# Minibinder substitutions against Regulator of free ubiquitin chains 1

The target was Regulator of free ubiquitin chains 1 from the yeast Vanderwaltozyma polyspora. Its binding site was a helical surface where hydrophobic side chains lay among charged ones.

Target sequence: MFIGMKSSSQLRQEALEYTYNANTPLKIYLKVCVSILDKAQLEFQKGDIFSAYVLYYRYADLIANKLSDHSELALVAERDQTVLHREEYYQLVKLELPAVLKIVEDLQKNIDLDYNKIQLSLSKNIAKQQKKPNHVSEPVLLPKTFNENRFNQSISFFNNMNSNITLENKMHGNNNNNTHQELLYPELPTLSNASYI

Starting minibinder, 77 residues: SEREEVEEMVVQRLLRIISTLLLLAAAKVAGSDGEEAREVRALESRFSRVRSAYRSGRISAEEARKRLWAIARIDYI

Computed backbone of the complex, before any changes:
């Protein structure tokens, strides 16, 4: 597999090819999240940027678009064990997911940069001009507003990358489905620029 | 206990996420000798110490989570 041979769009399509079983307990999926991150880290360290991107993107899709509708999140019961895992999920979404989306964004920039270089090289027609079409100059999708806006925009950005895929995303990707997450994020952990966790 | 298991899962996820973020940050400042490069190296050192202390049992999962959390909030990752 050669650098620049795949676009991020192709890799996102691969990332969405997995099975989600809504009957699997939330606790189990939270452990699956550890396994996905472990493998993504291993692939990244081996230099397999494509596999790492696919796994980080899949992690984000599972959290934002599948687990967000998990039945255990809607439970109002005070049972101790389900409460604990709901709290873990909400902290994950508030705190860990934005960090993973930053990884996805960084990897995507590099993947698409290399892809575009290869496409330009194959085109030959473009070699004659190098104006300022450095269209990559719009990588800044980061809002200048703080934490919640930044989180929602990261989710919107993530779902925009998905919007042209045939698979219907649930639009619950910005996690505003009846949020039970007010309690779950420690307000203190925001980044030093006060807009991310 | 169930709460301890949750804390351990959080730590496992944070260790993996922060490790990759730091590697990406280090690549962005590679060859630089400015303040950003020094701050990234300081975060890497801090992360390595927390990871070592947790894996050796010198700190609990709850304490590791708090320290990893502080690292994850730094602008340079």
């Amino acid at each position: 597999m050669f650098i620049g041979m795949k676009s991020s769009s192709q890799l996102r399509q691969e990332a969405l090819e997995y099975t989600y079983n809504a009957n699997t307990p939330l606790k189990i999926y939270l452990k699956v999240c550890v396994s996905i991150l472990d493998k993504a880290q291993l692939e990244f360290q081996k230099g397999d940027i494509f596999s790492a991107y696919v796994l980080y993107y899949r992690y984000a899709d599972l959290i934002a678009n599948k687990l967000s509708d998990h039945s255990e999140l809607a439970l109002v019961a005070e049972r101790d064990q389900t409460v604990l895992h709901r709290e873990e999920y909400y902290q994950l979404v508030k705190l860990e997911l934005p960090a993973v989306l930053k990884i996805v964004e960084d990897l995507q920039k590099n993947i698409d940069l290399d892809y575009n270089k290869i496409q330009l090289s194959l085109s030959k027609n473009i070699a004659k001009q190098q104006k300022k079409p450095n269209h990559v100059s719009e990588p800044v999708l980061l809002p200048k507003t703080f934490n919640e806006n930044r989180f929602n925009q990261s989710i919107s950005f993530f779902n925009n990358m998905n919007s042209n895929i045939t698979l219907e995303n649930k639009m619950h990707g910005n996690n505003n489905n009846n949020t039970h997450q007010e309690l779950l994020y420690p307000e203190l952990p925001t980044l030093s620029n006060a807009s991310y966790i | 206990s169930e709460r301890e298991e949750v804390e351990e899962m959080v730590v496992q996820r944070l260790l993996r996420i922060i490790s990759t973020l730091l590697l990406l940050a280090a690549a962005k400042v590679a060859g630089s000798d400015g303040e950003e490069a020094r701050e990234v190296r300081a975060l890497e050192s801090r992360f390595s110490r927390v990871r070592s202390a947790y894996r050796s049992g010198r700190i609990s999962a709850e304490e590791a989570r708090k320290r990893l959390w502080a690292i994850a909030r730094i602008d340079y990752i």

The starting binder laid helix 1 across the site, from target K27 and H85 at one end to F44 and D106 at the other. In each round, a script made substitutions in the current lead, the best design up to that point. All structures and binding effects described here were computed, and would need experiments to confirm them.

## Round 1: V10→S + R16→N + K28→R

V10→S + R16→N + K28→R on the binder: predicted binding up against the start. Binder S10 formed a hydrogen bond with target E88, where valine had only grazed target E96. Binder N16 replaced arginine's salt bridge to target D38 with a hydrogen bond, while R28 preserved the bridge to target D106. The binder also moved, and no single substitution could be credited. All three were carried forward.

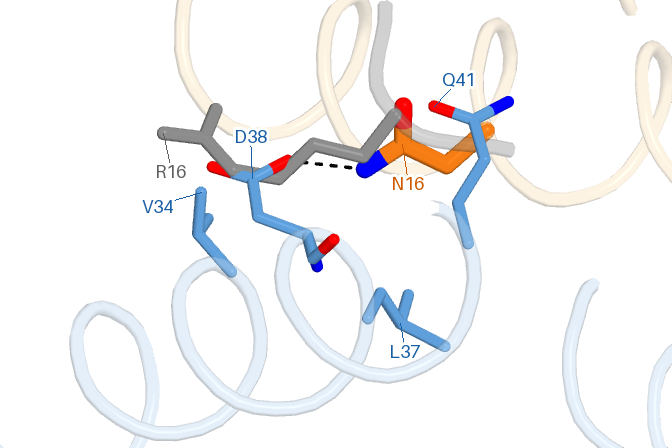
R16→N near target V34, L37, D38 and Q41, with the old side chain gray, the new one orange and target residues blue. Dashes in these pictures mark polar contacts in a single prediction; the description keeps to bonds found in a majority of the models.

## Round 2: M9→R + D75→L

Our model suggested that M9→R + D75→L did not appreciably affect recognition of the target. Binder R9 kept methionine's contacts with target L30, K31 and V34 and added a salt bridge to E88, while binder L75 reached target L142. The hydrogen bonds from binder S10 and N16 to target E88 and D38 disappeared, possibly offsetting those gains. The current lead stayed.

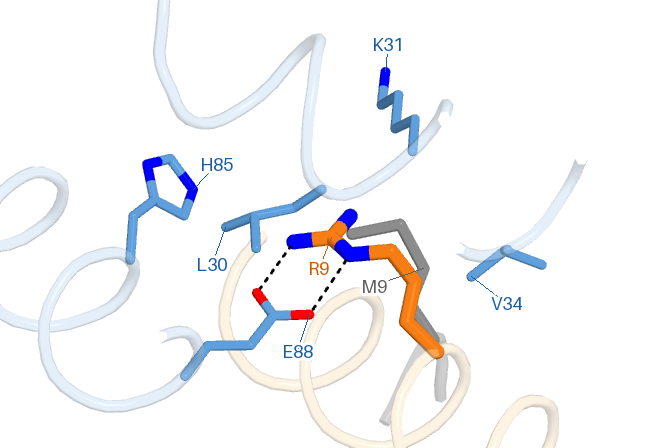
M9→R near target L30, K31, V34 and E88.

## Round 3: N16→L + W69→T

For N16→L + W69→T, the predicted direction of binding was slightly upward. Binder L16 gave up the hydrogen bond to target D38 but lay against L37, D38 and Q41. On helix 3, the smaller T69 kept target L95 and lost Q91, and binder A72 joined in against that leucine. Better nonpolar packing may have helped at either position. Both substitutions entered the current lead.

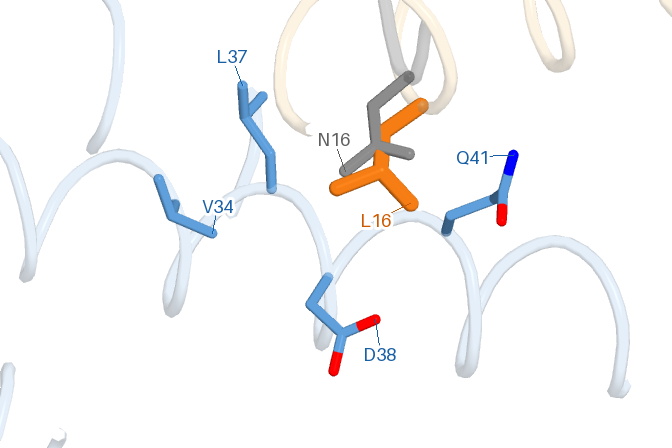
N16→L near target V34, L37, D38 and Q41.

## Round 4: M9→R + D75→L + Y76→T

M9→R + D75→L + Y76→T: a slightly better binder, by prediction. Binder R9 again bridged to target E88, and L75 only brushed target K102. Binder T76 settled against target P98 and A99, where tyrosine had made no lasting contact. The first two substitutions had been neutral in round 2, which hinted at a role for T76, but the changed background prevented a clean comparison. All three were kept.

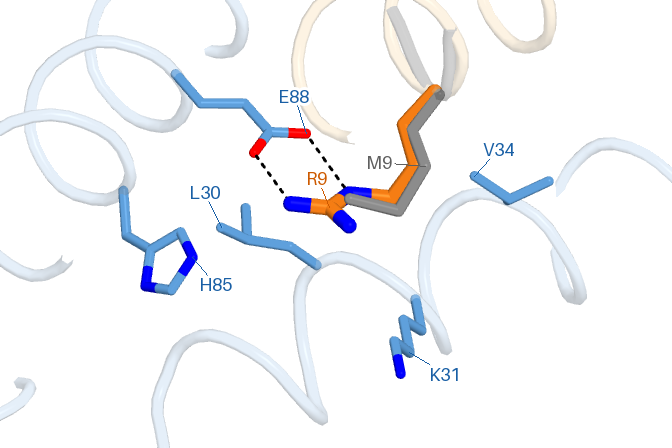
M9→R near target L30, K31, V34 and E88, with the old binder overlaid on the new pose.

## Round 5: Q12→K + T69→H + I77→S

Q12→K + T69→H + I77→S on the binder: computed binding flat against the current lead. Binder K12 made fuller contact with target V34, and H69 stayed on target L95. Binder S77 lost the backbone hydrogen bond to target K102 and merely skimmed K144, T145 and F146. Small gains and losses may have cancelled, and none was adopted.

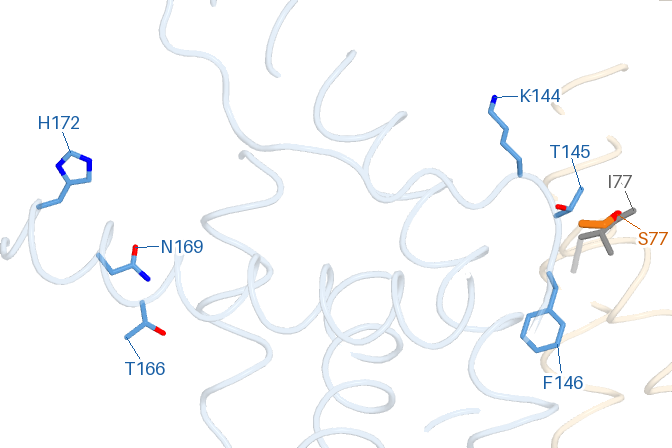
I77→S near target K144, T145 and F146.

## Round 6: S10→R + L16→K + R38→E

Our model suggested that S10→R + L16→K + R38→E left recognition about the same. Binder R10 gained a hydrogen bond to target Q91 and a salt bridge to E96. Binder K16 bridged to target D38 but lost Q41, and binder position 38 remained off the interface. The new charge pairs may only have repaid the cost of shedding water. The current lead was unchanged.

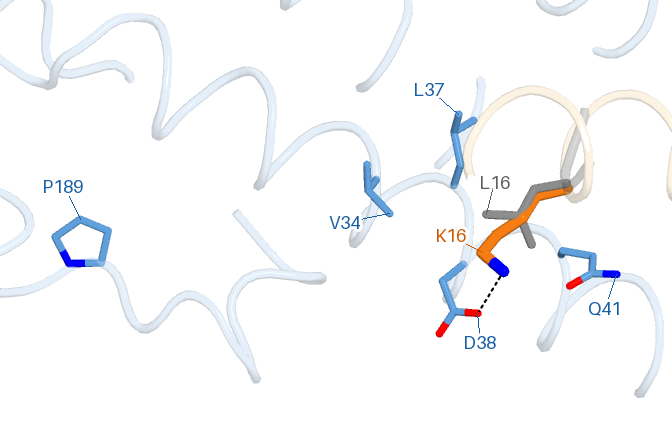
L16→K near target V34, L37, D38 and Q41.

## Round 7: L16→K + A26→R + T76→I

For L16→K + A26→R + T76→I, modelled binding moved in neither direction. Binder K16 again paired with target D38, this time keeping both L37 and Q41. Binder I76 added target L95 to P98 and A99, while binder R26 found no partner. The added contacts did not explain the level result, and the set was dropped.

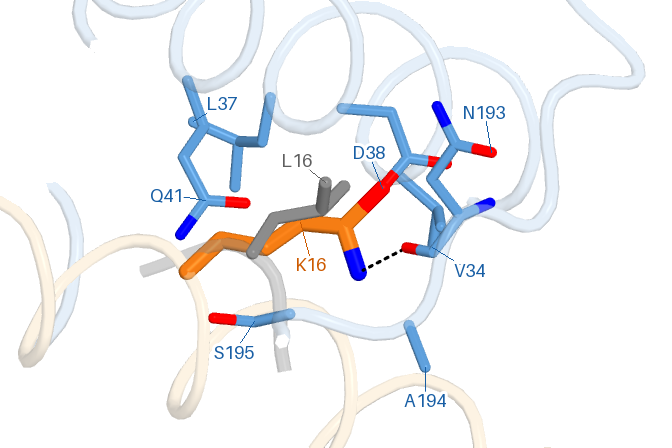
L16→K near target L37, D38, Q41, N193 and S195.

## Round 8: E39→R + I77→S

E39→R + I77→S: no real change in expected binding. Binder position 39, on helix 2, stayed clear of the target with either charge. Serine at the binder's terminus again lost the backbone hydrogen bond to target K102, suggesting with round 5 that this bond contributed little. Neither substitution was retained.

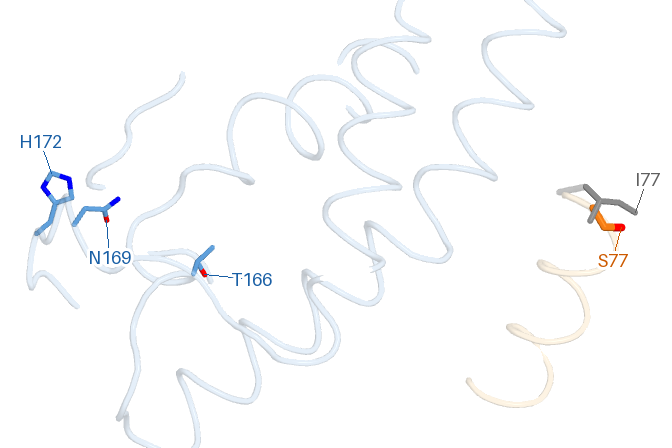
I77→S with target T166, N169 and H172.

## Round 9: R9→T + Q12→I + A26→N

R9→T + Q12→I + A26→N on the binder: predicted binding level with the current lead. The short binder T9 kept target V34 but lost L30, K31 and the E88 salt bridge. Binder I12 met target Y196, and binder N26 made no stable contact. Either arginine was dispensable or new contacts near the target's C-terminus compensated. The current lead stood.

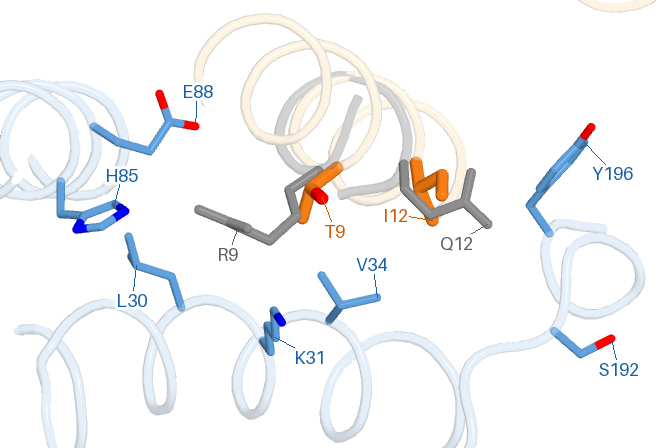
R9→T + Q12→I with target L30, K31, V34, E88 and Y196.

## Round 10: L24→M + R55→Y

Our model suggested that L24→M + R55→Y made little difference to recognition. Binder M24 covered target F44, I103 and D106 just as leucine had, consistent with a patch that accepted either hydrophobic side chain. Binder position 55 stayed outside the interface. The pair was not carried forward.

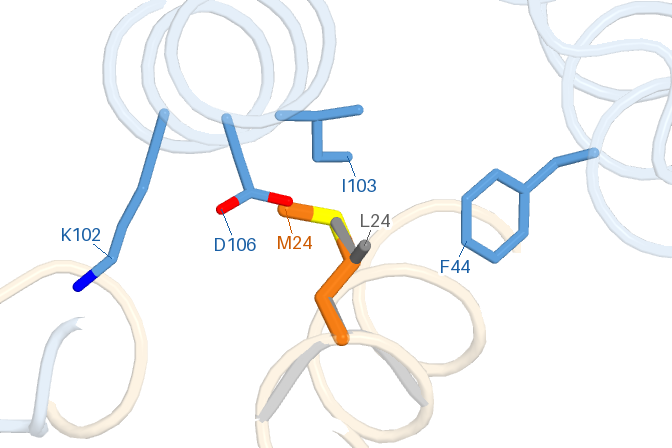
L24→M near target F44, K102, I103 and D106, with the old binder overlaid on the new pose.

## Round 11: A26→H + R65→Q

For A26→H + R65→Q, computed binding went neither up nor down. Binder H26 formed a hydrogen bond to target E187, outside the helical site, and Q65 turned a glancing contact with target Q91 into another. Such bonds compete with water, which may be why they brought no evident gain. Neither substitution was kept.

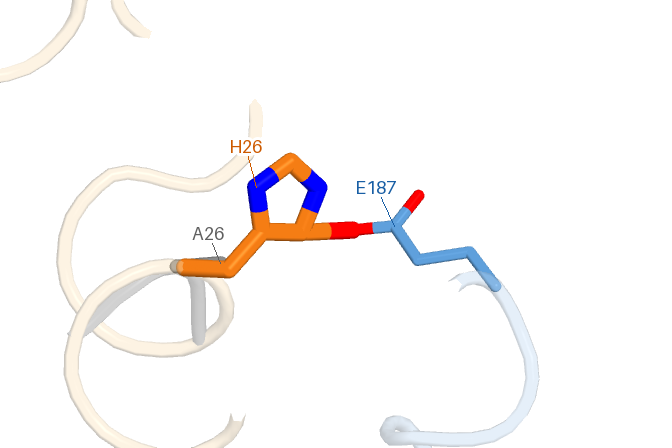
A26→H near target E187, with the old binder overlaid on the new pose.

## Round 12: E2→F + R9→F + E39→K

E2→F + R9→F + E39→K: a worse binder, as modelled. Binder F2 still lay against target Q81, L84 and H85, but lost the K27 salt bridge and the H85 hydrogen bond. Binder F9 lost target L30 and the E88 bridge, while binder K39 remained out of contact.

Removing R9 and making position 39 positive had each been tolerated earlier, so suspicion fell on position 2. However, binder E2 had lost some contacts in round 9 without penalty, and the bulky F9 or the combined loss of salt bridges could also have been responsible. The variant was set aside.

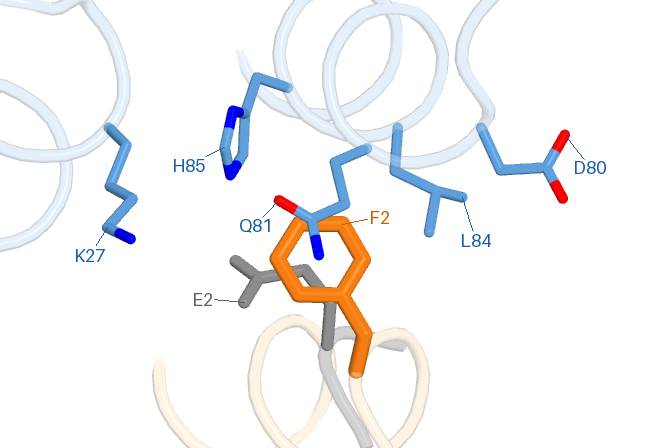
E2→F near target K27, Q81, L84 and H85.

## Round 13: R28→L + L75→Q

R28→L + L75→Q on the binder: expected binding flat against the current lead. Binder R28 no longer held its earlier bridge to target D106, and leucine there found no partner either. Binder position 75 only grazed target K102, whether nonpolar or polar. Both positions appeared peripheral, and the current lead remained.

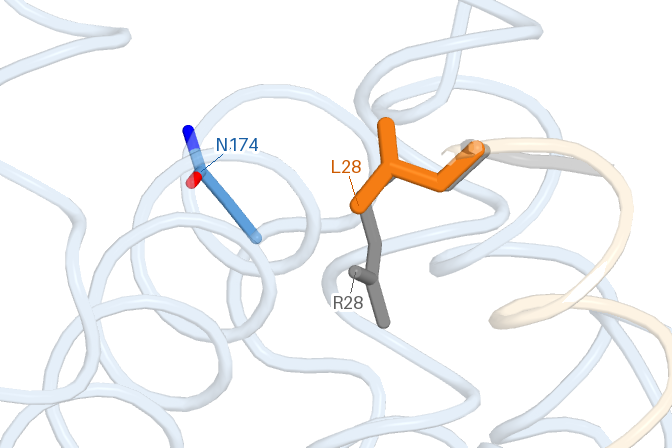
R28→L with target N174.

## Round 14: A27→Q + T69→L

Our model suggested that A27→Q + T69→L left recognition essentially unaffected. Binder Q27 made only faint contact with target F44 and N110. Binder L69 rested on target L95, as tryptophan, threonine and histidine had, so that contact seemed to need no particular side chain. Neither substitution was adopted.

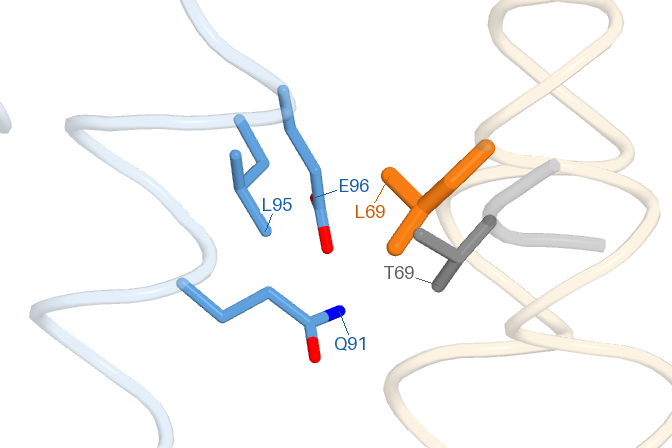
T69→L near target Q91, L95 and E96.

## Round 15: R73→M + I74→S

For R73→M + I74→S, predicted binding showed no clear direction. Binder M73 exchanged a marginal contact with target L95 for packing against L184, outside the main site. Binder position 74 had no lasting contact before or after. These changes probably lay too far from the core to matter, and were not kept.

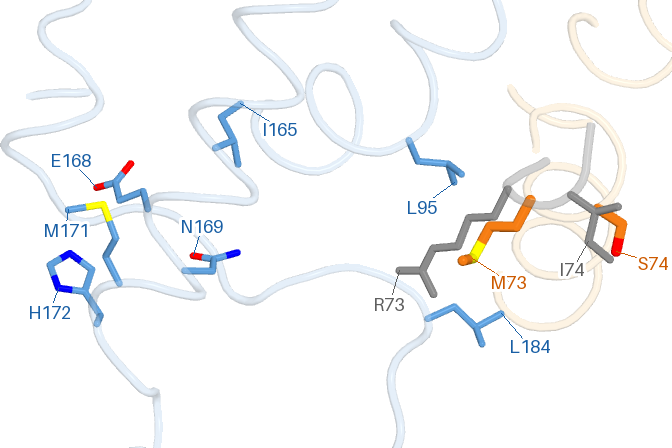
R73→M + I74→S with target L95, M171, H172 and L184.

## Round 16: R13→V + R55→Y + A72→L

R13→V + R55→Y + A72→L: no notable change in computed binding. Binder V13 kept target L37, L92 and E96 but lost V34 and the salt bridges to E88 and E96. Binder L72 pressed against target L95 and A99, while binder Y55 stayed out of contact. The added helix 3 packing may have balanced the loss, or the bridges may have been worth little. The current lead was retained.

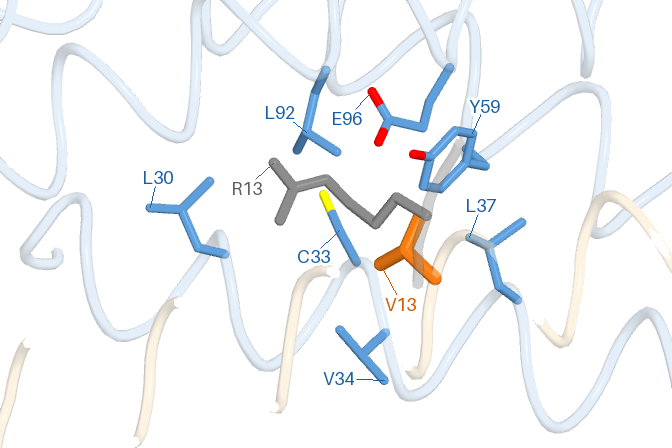
R13→V near target V34, L37, L92 and E96.

## The final design

The best design overall came from round 4 and was predicted to bind far better than the start. Its net changes were M9→R + V10→S + R16→L + K28→R + W69→T + D75→L + Y76→T.

Final sequence: SEREEVEERSVQRLLLIISTLLLLAAARVAGSDGEEAREVRALESRFSRVRSAYRSGRISAEEARKRLTAIARILTI

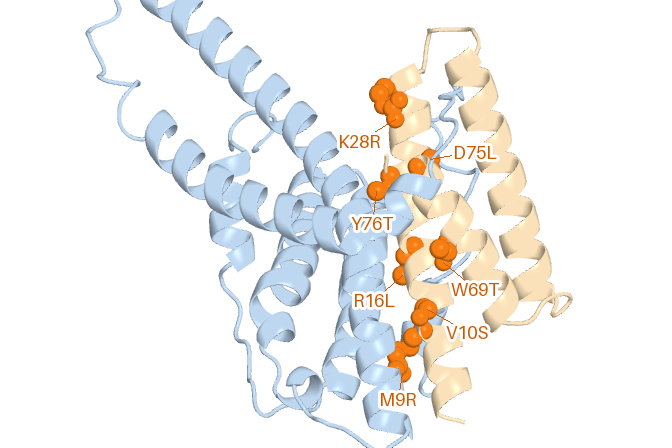
The final complex, with the target pale blue, the binder pale orange and side chains that differ from the start as orange spheres.

## What the predictions favored

The predictions favored an interface carried by helix 1. Binder L16, I17, T20, L21, L23 and L24 formed a largely nonpolar face over target L37, F44, V100 and I103, with binder T20 hydrogen bonding to target Y56. Of these, only positions 16 and 24 were varied: lysine was tolerated at the first and methionine at the second.

Toward the helix's N-terminus, the preferred design matched charges, with binder E2 at target K27, R9 at target E88, and R13 at target E88 and E96. The arginines also supplied nonpolar contact, though each could be shortened alongside other substitutions without a predicted loss. On helix 3, modest side chains sufficed, with binder T69 on target L95 and T76 on target P98 and A99.

The combination to avoid was phenylalanine at binder positions 2 and 9, tested together with E39→K. Variants that altered helix 2, added peripheral polar contacts or reached beyond the helical site offered no predicted advantage over the final design.